User: My target is BbsA, a subunit of bacterial benzoylsuccinyl-CoA thiolase, and my starting design is a 64-residue minibinder.

Target: MSEQKPNKKPEKKPDITFFHPDLLEAPADGRAPYLKGYRCKKCGQLDFPKLSPCPSCWGEEFEVVPLSRRGKLYSFSDNFIGQAGMKTPYSFGYIDLPENLRIFAQLEGAPGSFRCDDEVELTVGTVRDNRDGVPLISYKFRKI

Starting binder: QKLFSHELPLYDEDEGYYYLKAKTYVENRRMYLDLEYYSEDEDEDEDYFYLRGELQVPPNEALQ

Computed backbone of the complex, before any changes:
């Protein structure tokens, strides 16, 4: 008898895997991706990621606010020591957005190329590999 | 001294959620970042790693 049954329907390989559906939106109409800020409906405090209950007023209802895609690099660390799933070199930092938020993110770019106060923009890319070598995709920031 | 922490889930369709925990603190007027990755899978020791690095900060940043 034939063994030519195709493999199971191919697993849908994600082109993009986000940290969490509550962090990043990729609009279907082709607009650029953006981070989801969460504004407390009670006191108006904006946070990313979502902090529930609201740390200022303990409110539990939030509205989503699209965050600015560009910001200023506040701080960074370039790393040259390999870790499981992280290809060296890699960089992390904090970005100040116009909404008065400081965002933690991996940085895309060559080590040694970053300076405090650099203008950076949101991008999507690999942040690490899982234990099977499959890339995990999420948000990053890069120099403009 | 000052501790700031941030926990971000990563999602992998085959392995479920990973977690990135970032802790930032100031010590001896320098800013440090501790990063930990771990998965929600019961084999978290195999996915765990830890990184400590110094953050470069603006030259006139007041650190205490």
């Amino acid at each position: 008898m034939s063994e030519q049954k195709p493999n199971k329907k191919p697993e849908k390989k994600p082109d993009i895997t986000f940290f969490h559906p509550d962090l990043l939106e990729a609009p279907a109409d082709g607009r650029a991706p953006y981070l989801k800020g969460y504004r407390c409906k009670k006191c108006g405090q904006l946070d990313f990621p979502k902090l529930s209950p609201c740390p200022s007023c303990w409110g539990e209802e939030f509205e989503v606010v699209p965050l600015s895609r560009r910001g200023k690099l506040y701080s960074f660390s370039d790393n040259f020591i390999g870790q499981a799933g992280m290809k060296t070199p890699y960089s992390f930092g904090y970005i100040d957005l116009p909404e008065n938020l400081r965002i933690f993110a991996q940085l895309e770019g060559a080590p040694g190329s970053f300076r405090c106060d650099d203008e950076v923009e949101l991008t999507v890319g690999t942040v690490r590999d899982n234990r099977d070598g499959v890339p995990l995709i999420s948000y990053k920031f890069r120099k403009i | 001294q000052k501790l700031f922490s941030h926990e971000l889930p990563l999602y992998d369709e085959d392995e479920g959620y990973y977690y990135l925990k970032a802790k930032t603190y100031v010590e001896n007027r320098r800013m440090y970042l501790d990063l930990e990755y771990y998965s929600e899978d019961e084999d978290e020791d195999e996915d765990y790693f830890y990184l400590r690095g110094e953050l470069q900060v603006p030259p006139n940043e007041a650190l205490q």

What is the site like?

Advisor: It centres on target strands bearing aromatic side chains, including Tyr90, Phe92, Tyr94 and Phe104, along with polar Ser77 and Asn79. A charged stretch holds Arg128, Arg131 and Asp132. The binder meets this surface with four strands and its loops.

Every structure and binding outcome here is a computer prediction, not a measurement. Each mutant is made from, and compared with, the incumbent, meaning the best design so far.

User: What happens on mutating the binder's leucine 10 to tyrosine and tyrosine 17 to glycine?

Advisor: The pair is predicted to be harmless, but brings no gain and is not kept. Binder Leu10 rests against target Val127, and binder Tyr17 against target His20; neither replacement holds a steady contact. The binder shifts, and its Leu33, Leu51 and Leu55 gain packing against target Tyr94 or Phe92, which may compensate.

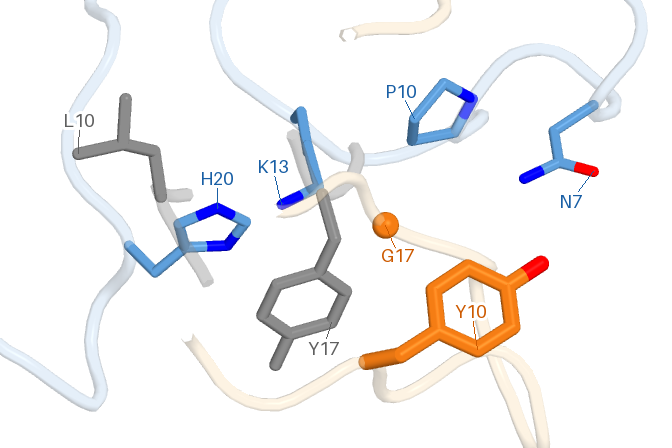
Leucine 10 to tyrosine and tyrosine 17 to glycine, with the old binder overlaid on the new pose, old side chains gray, new ones orange, and target Asn7, Pro10, Lys13 and His20 blue. Dashes in these pictures mark polar contacts in a single prediction; some don't hold up in repeat predictions, and the text doesn't count them.

User: And aspartate 47 to tyrosine?

Advisor: The predicted effect is neutral, so the starting design stays. In a binder loop, Asp47 only grazes target Arg128 and Arg131. Tyrosine lies against both, as aromatic rings often do with arginine, yet the added contact brings no evident benefit.

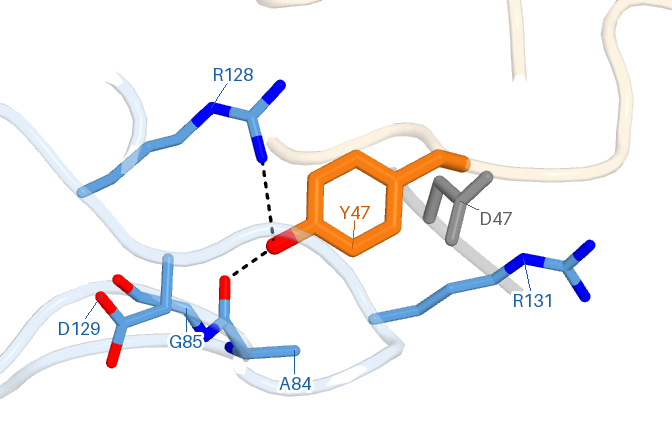
Aspartate 47 to tyrosine, with target Arg128, Asp129 and Arg131.

User: Suppose aspartate 47 to tyrosine comes with phenylalanine 49 to threonine?

Advisor: This mutant is predicted to be harmless, and the incumbent stands. Here binder Tyr47 finds no stable partner. On the fourth strand, Phe49 touches target Gln83 and Met86, while the smaller threonine reaches only Gln83. New contacts, including a salt bridge from binder Glu42 to target Arg131, may offset that loss.

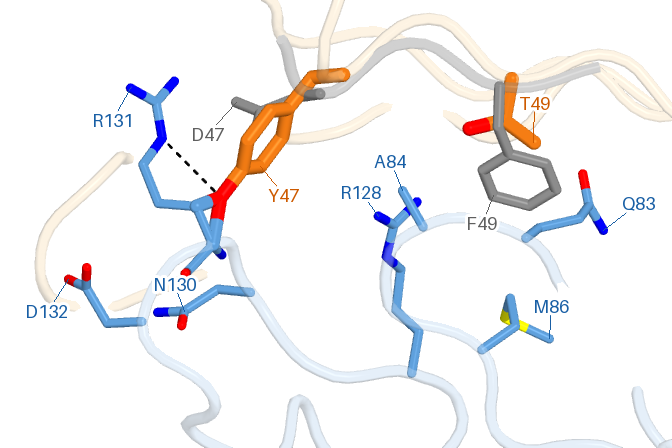
Phenylalanine 49 to threonine and aspartate 47 to tyrosine, with target Gln83, Met86, Arg128 and Arg131.

User: How about proline 58 to tyrosine?

Advisor: That is predicted to be harmful, so proline stays. Binder Pro58 sits in a loop against target Tyr74 and Cys116. The mutant cannot be placed reliably, which leaves the cause uncertain, but the spot may need proline's compactness or rigidity.

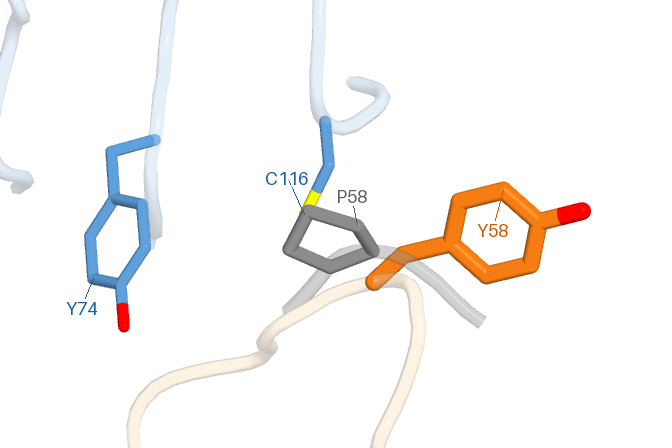
Proline 58 to tyrosine, with target Tyr74 and Cys116.

User: What do histidine 6 to glutamine and tyrosine 37 to phenylalanine do?

Advisor: Together they are predicted to be helpful, and this mutant becomes the incumbent. On the binder's first strand, His6 lies against target Pro49 and Phe104. Glutamine keeps the Pro49 contact, and its amide hydrogen-bonds to the target backbone at Phe48 and Phe104. On the third strand, residue 37 loses its hydroxyl and trades target Met86 for Leu136, while staying against Arg128. The new hydrogen bonds are a plausible cause, though neither mutation is tested alone.

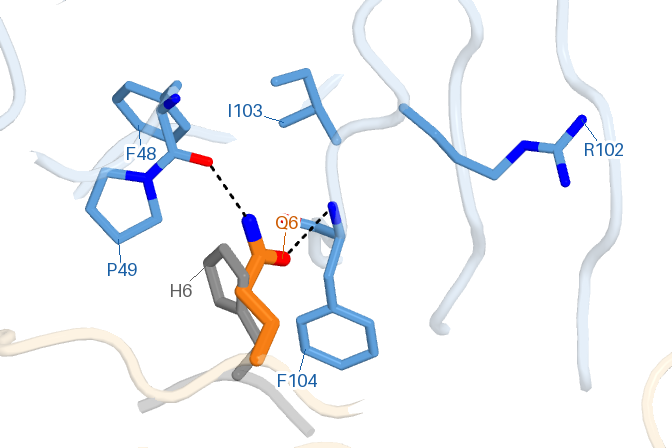
Histidine 6 to glutamine, with target Phe48, Pro49 and Phe104.

User: And aspartate 14 to glutamate with glutamine 56 to arginine?

Advisor: The prediction is a harmless change, which is not carried forward. Binder loop residue 14 has no lasting target contact in either form. Arg56, like Gln56, rests on target Phe76 and makes a backbone-to-backbone hydrogen bond with it, so the contacts there hardly change.

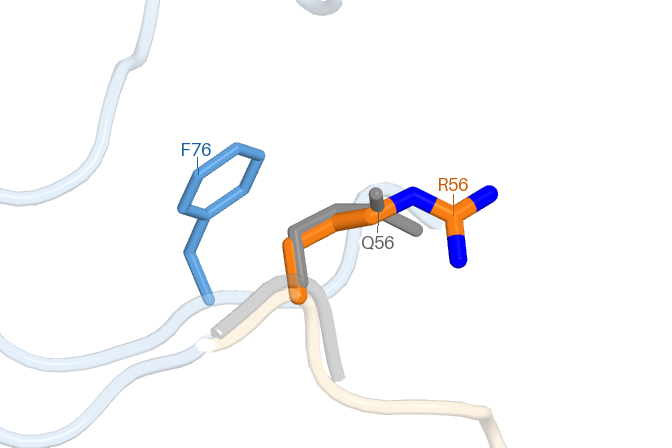
Glutamine 56 to arginine, with target Phe76.

User: What about tyrosine 48 to phenylalanine plus glutamine 56 to isoleucine?

Advisor: This pair is predicted to be harmful and is dropped. Binder Ile56 keeps both interactions with target Phe76, and loop residue 48 loses only a faint touch on target Ala84. However, the binder shifts, and its Asp47 loses hydrogen bonds to target Arg128 and Arg131. The cost may lie there.

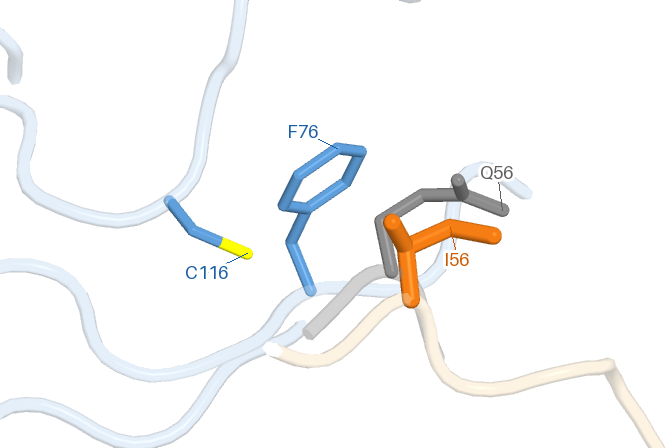
Glutamine 56 to isoleucine, with target Phe76 and Cys116.

User: How do glutamate 7 to tyrosine and threonine 24 to leucine fare?

Advisor: They are predicted to be harmful together, so neither is kept. On the binder's first strand, residue 7 skims target Pro49 before and after; on the second, residue 24 stays against target Tyr94. Some packing is even gained elsewhere, so the contacts do not explain the decline.

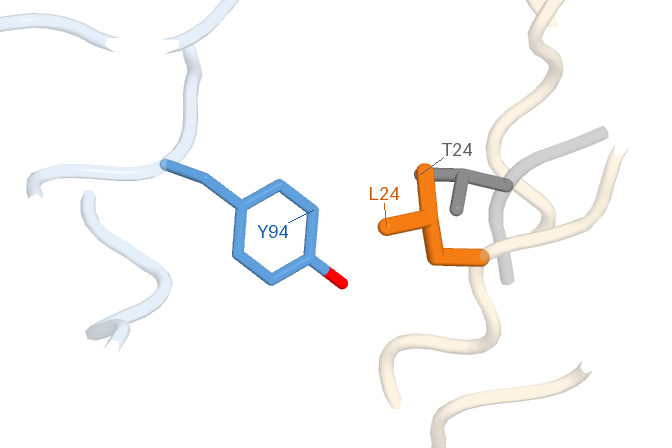
Threonine 24 to leucine, with target Tyr94.

User: And glutamate 13 to lysine with glutamine 56 to proline?

Advisor: That combination is predicted to be very harmful and is discarded. In the incumbent, loop residue Glu13 has no steady partner, while Gln56 bonds to the backbone of target Phe76. Proline lacks a backbone NH and restricts the chain's shape, so it could disrupt that pairing. This is tentative, since two residues change and the mutant has no dependable pose.

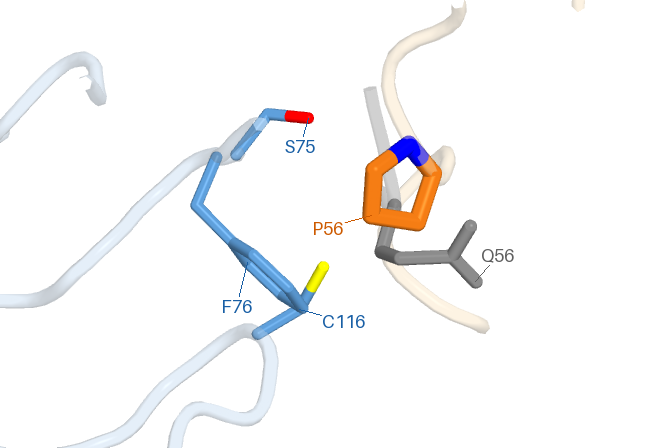
Glutamine 56 to proline, with target Ser75, Phe76 and Cys116.

User: What of aspartate 47 to proline and glutamine 56 to serine?

Advisor: A harmful effect is predicted, and the incumbent stays. Binder Ser56 preserves the contacts with target Phe76. In this incumbent, unlike the starting design, Asp47 forms salt bridges and hydrogen bonds with target Arg128 and Arg131. Proline gives them up and the binder moves, making position 47 the likelier cause.

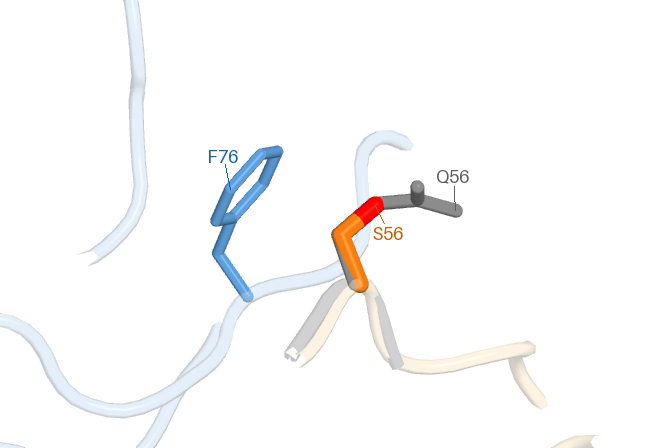
Glutamine 56 to serine, with target Phe76.

User: How about glutamate 15 to lysine and leucine 20 to isoleucine?

Advisor: These second-strand mutations are predicted to be helpful as a pair, and both enter the incumbent. Binder Glu15 merely brushes target Lys5. In the shifted pose, Lys15 lies along target Asn130 and Arg131 and forms a salt bridge with Asp132, despite the arginine's like charge. Binder Ile20 keeps leucine's contact with target Phe104 and adds Phe92. Charge pairing, broader hydrophobic packing or both could be responsible.

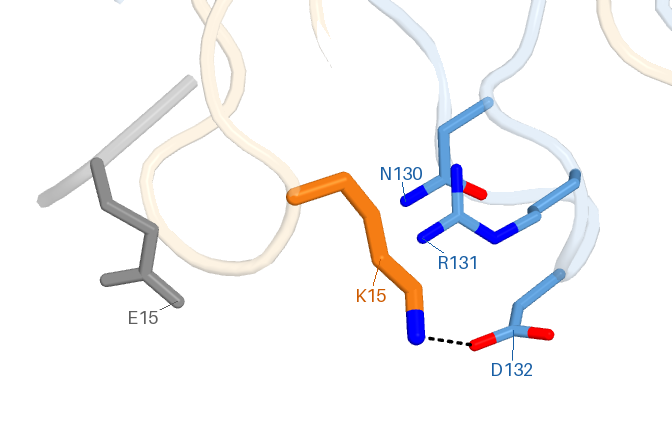
Glutamate 15 to lysine, with the old binder overlaid on the new pose and target Asn130, Arg131 and Asp132 drawn.

User: What does alanine 22 to glutamine do?

Advisor: It is predicted to be harmful, so alanine remains. On the binder's second strand, Ala22 touches target Phe104. Glutamine retains that and adds packing and a hydrogen bond with target Tyr94, but binder Gln6 loses its packing against Phe104. A longer polar side chain may crowd this aromatic patch or be costly to bury.

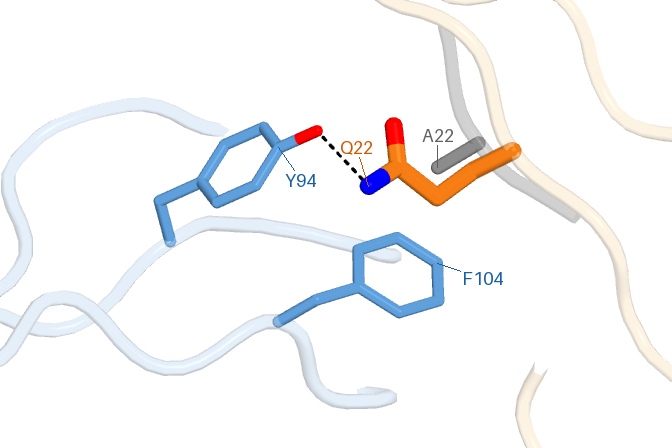
Alanine 22 to glutamine, with target Tyr94 and Phe104.

User: And glycine 53 to threonine?

Advisor: This single mutation is predicted to be helpful and gives a new incumbent. On the binder's fourth strand, Gly53 scarcely reaches target Ser77 and Asn79. Threonine hydrogen-bonds to both and sits against Ser77. Its short polar side chain appears to match these neighbours, and threonine generally suits strands better than glycine does.

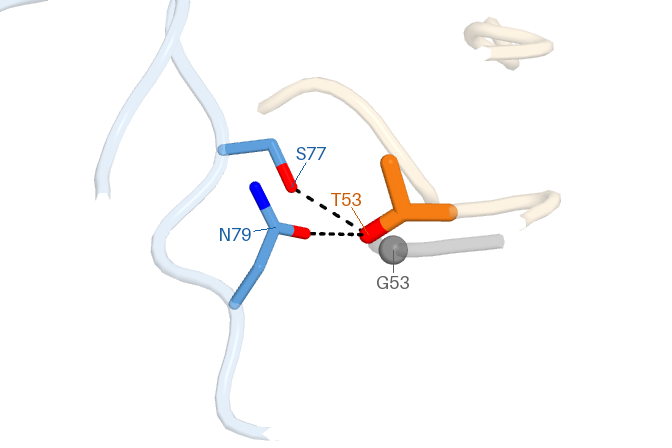
Glycine 53 to threonine, with target Ser77 and Asn79.

User: What about tyrosine 11 to phenylalanine?

Advisor: Removing that hydroxyl is predicted to be harmless, and the incumbent is unchanged. On the binder's first strand, Tyr11 only grazes target Thr17 and Leu136, and phenylalanine still grazes Leu136, so little seems to be at stake.

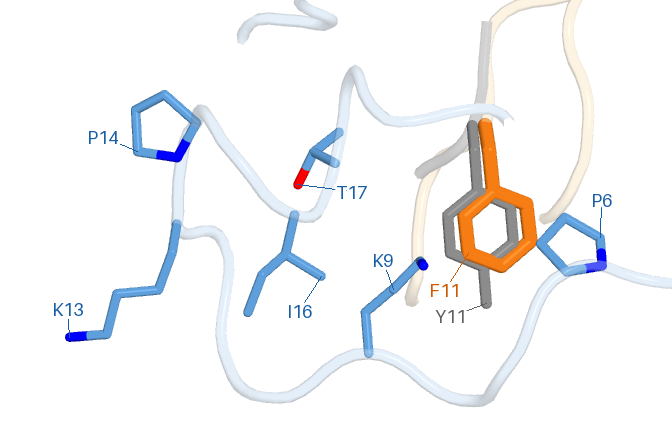
Tyrosine 11 to phenylalanine, with target Pro14, Ile16 and Thr17.

User: And phenylalanine 4 to tyrosine?

Advisor: The prediction is neutral, so phenylalanine stays. The binder's first-strand Phe4 lies against target Tyr94 and Arg102, whereas tyrosine makes no persistent contact. That packing may therefore be dispensable.

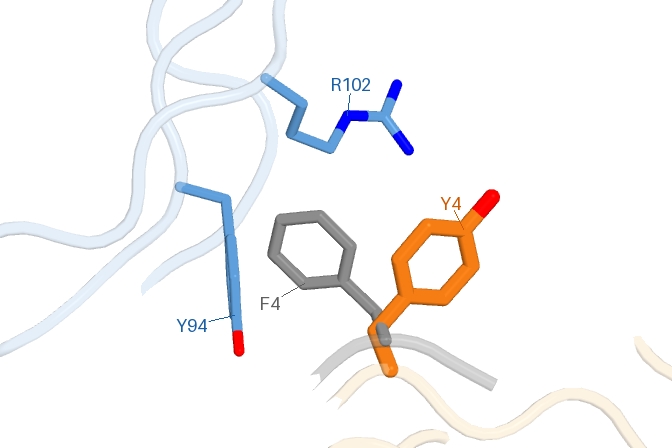
Phenylalanine 4 to tyrosine, with target Tyr94 and Arg102.

User: How do lysine 21 to phenylalanine and leucine 35 to histidine fare?

Advisor: The pair is predicted to be very harmful and is rejected. Binder residue 21 has no steady target contact either way. On the third strand, Leu35 sits against target Phe92 and Phe104. Histidine keeps Phe92 but leaves Phe104, touching and hydrogen-bonding to target Tyr90 instead. A polar ring probably suits this hydrophobic patch poorly, although an effect from position 21 cannot be excluded.

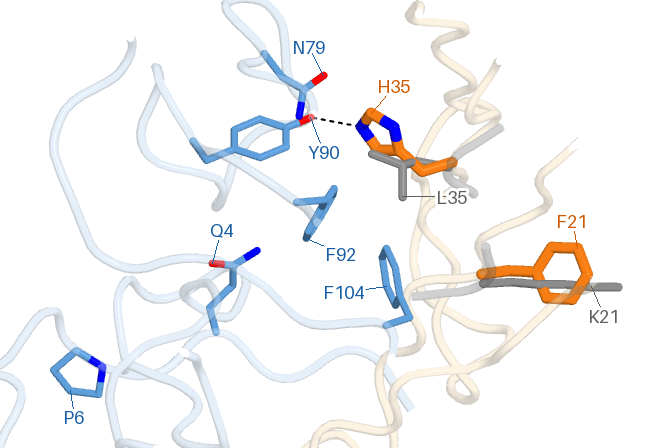
Leucine 35 to histidine and lysine 21 to phenylalanine, with target Tyr90, Phe92 and Phe104.

User: What happens with leucine 10 to isoleucine and threonine 53 to glycine?

Advisor: A strongly harmful effect is predicted, so neither is adopted. Binder Ile10 touches target Val127, Arg128 and Leu136 just as leucine does, while Gly53 forfeits the hydrogen bonds to target Ser77 and Asn79. That fits threonine's earlier benefit, but this drop is larger than that gain, so isoleucine may contribute too.

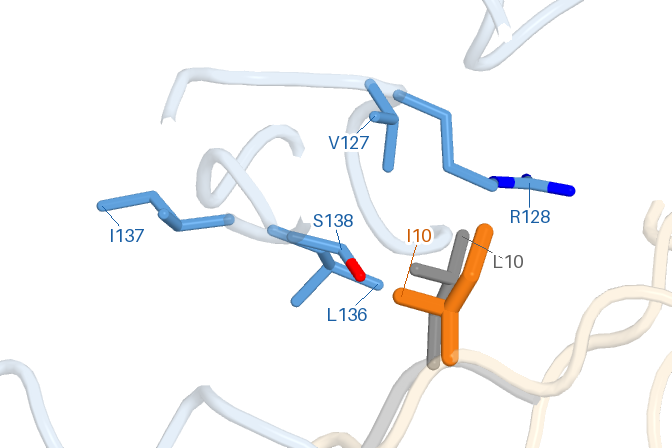
Leucine 10 to isoleucine, with target Val127, Arg128 and Leu136.

User: And phenylalanine 4 to leucine with lysine 15 to glutamate?

Advisor: This mutant is predicted to be harmful, and the incumbent holds. Binder Leu4 loses the packing against target Tyr94 and Arg102. Binder Glu15 forms a salt bridge with target Arg131 instead of Asp132, whose negative charge remains close by, and binder Tyr18 and Glu44 lose bonds to Arg131. Since tyrosine at position 4 sheds the same packing harmlessly, the charge reversal seems the likelier cause.

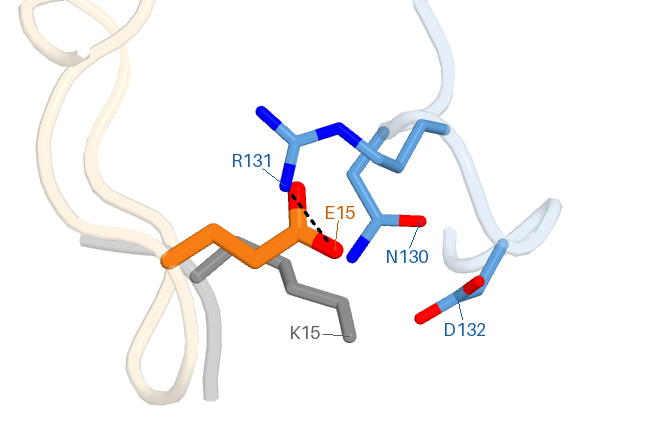
Lysine 15 to glutamate, with target Asn130, Arg131 and Asp132.

User: Which design comes out best overall?

Advisor: The current incumbent, whose predicted binding is far better than the starting design's and whose interface is modelled with confidence. It carries histidine 6 to glutamine, glutamate 15 to lysine, leucine 20 to isoleucine, tyrosine 37 to phenylalanine and glycine 53 to threonine.

Final binder: QKLFSQELPLYDEDKGYYYIKAKTYVENRRMYLDLEFYSEDEDEDEDYFYLRTELQVPPNEALQ

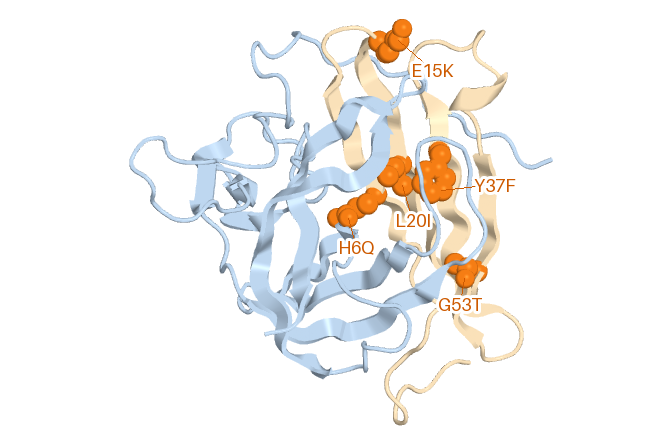
The whole final complex, with the target pale blue, the binder pale orange and side chains that differ from the start as orange spheres.

User: So what does this target want from a binder?

Advisor: At the centre, the predictions favor nonpolar side chains: binder Ile20 and Leu35 against target Phe92 and Phe104, and a small Ala22 beside Phe104. Binder Phe37 ends up against target Met86 and Tyr90.

Around that core, they favor well-placed polar groups. The clearest case is binder Thr53, bonding to target Ser77 and Asn79. Support from paired mutations points to binder Gln6 reaching the target backbone at Phe104, and binder Lys15 pairing with target Asp132. Acidic binder loop residues, including Asp47, complement target Arg131. Binder position 56 pairs with target Phe76 through its backbone and accepts glutamine or arginine, while binder Pro58 fits against target Tyr74 and Cys116.

The predictions disfavor glutamine at binder position 22 and tyrosine at 58. With less certainty, because those mutations come in pairs, they also disfavor histidine at 35, proline at 47 or 56, and a return to glutamate at 15. Extra contacts alone are a poor guide, since a mutant can gain a hydrogen bond on the aromatic patch and still be predicted to bind less well.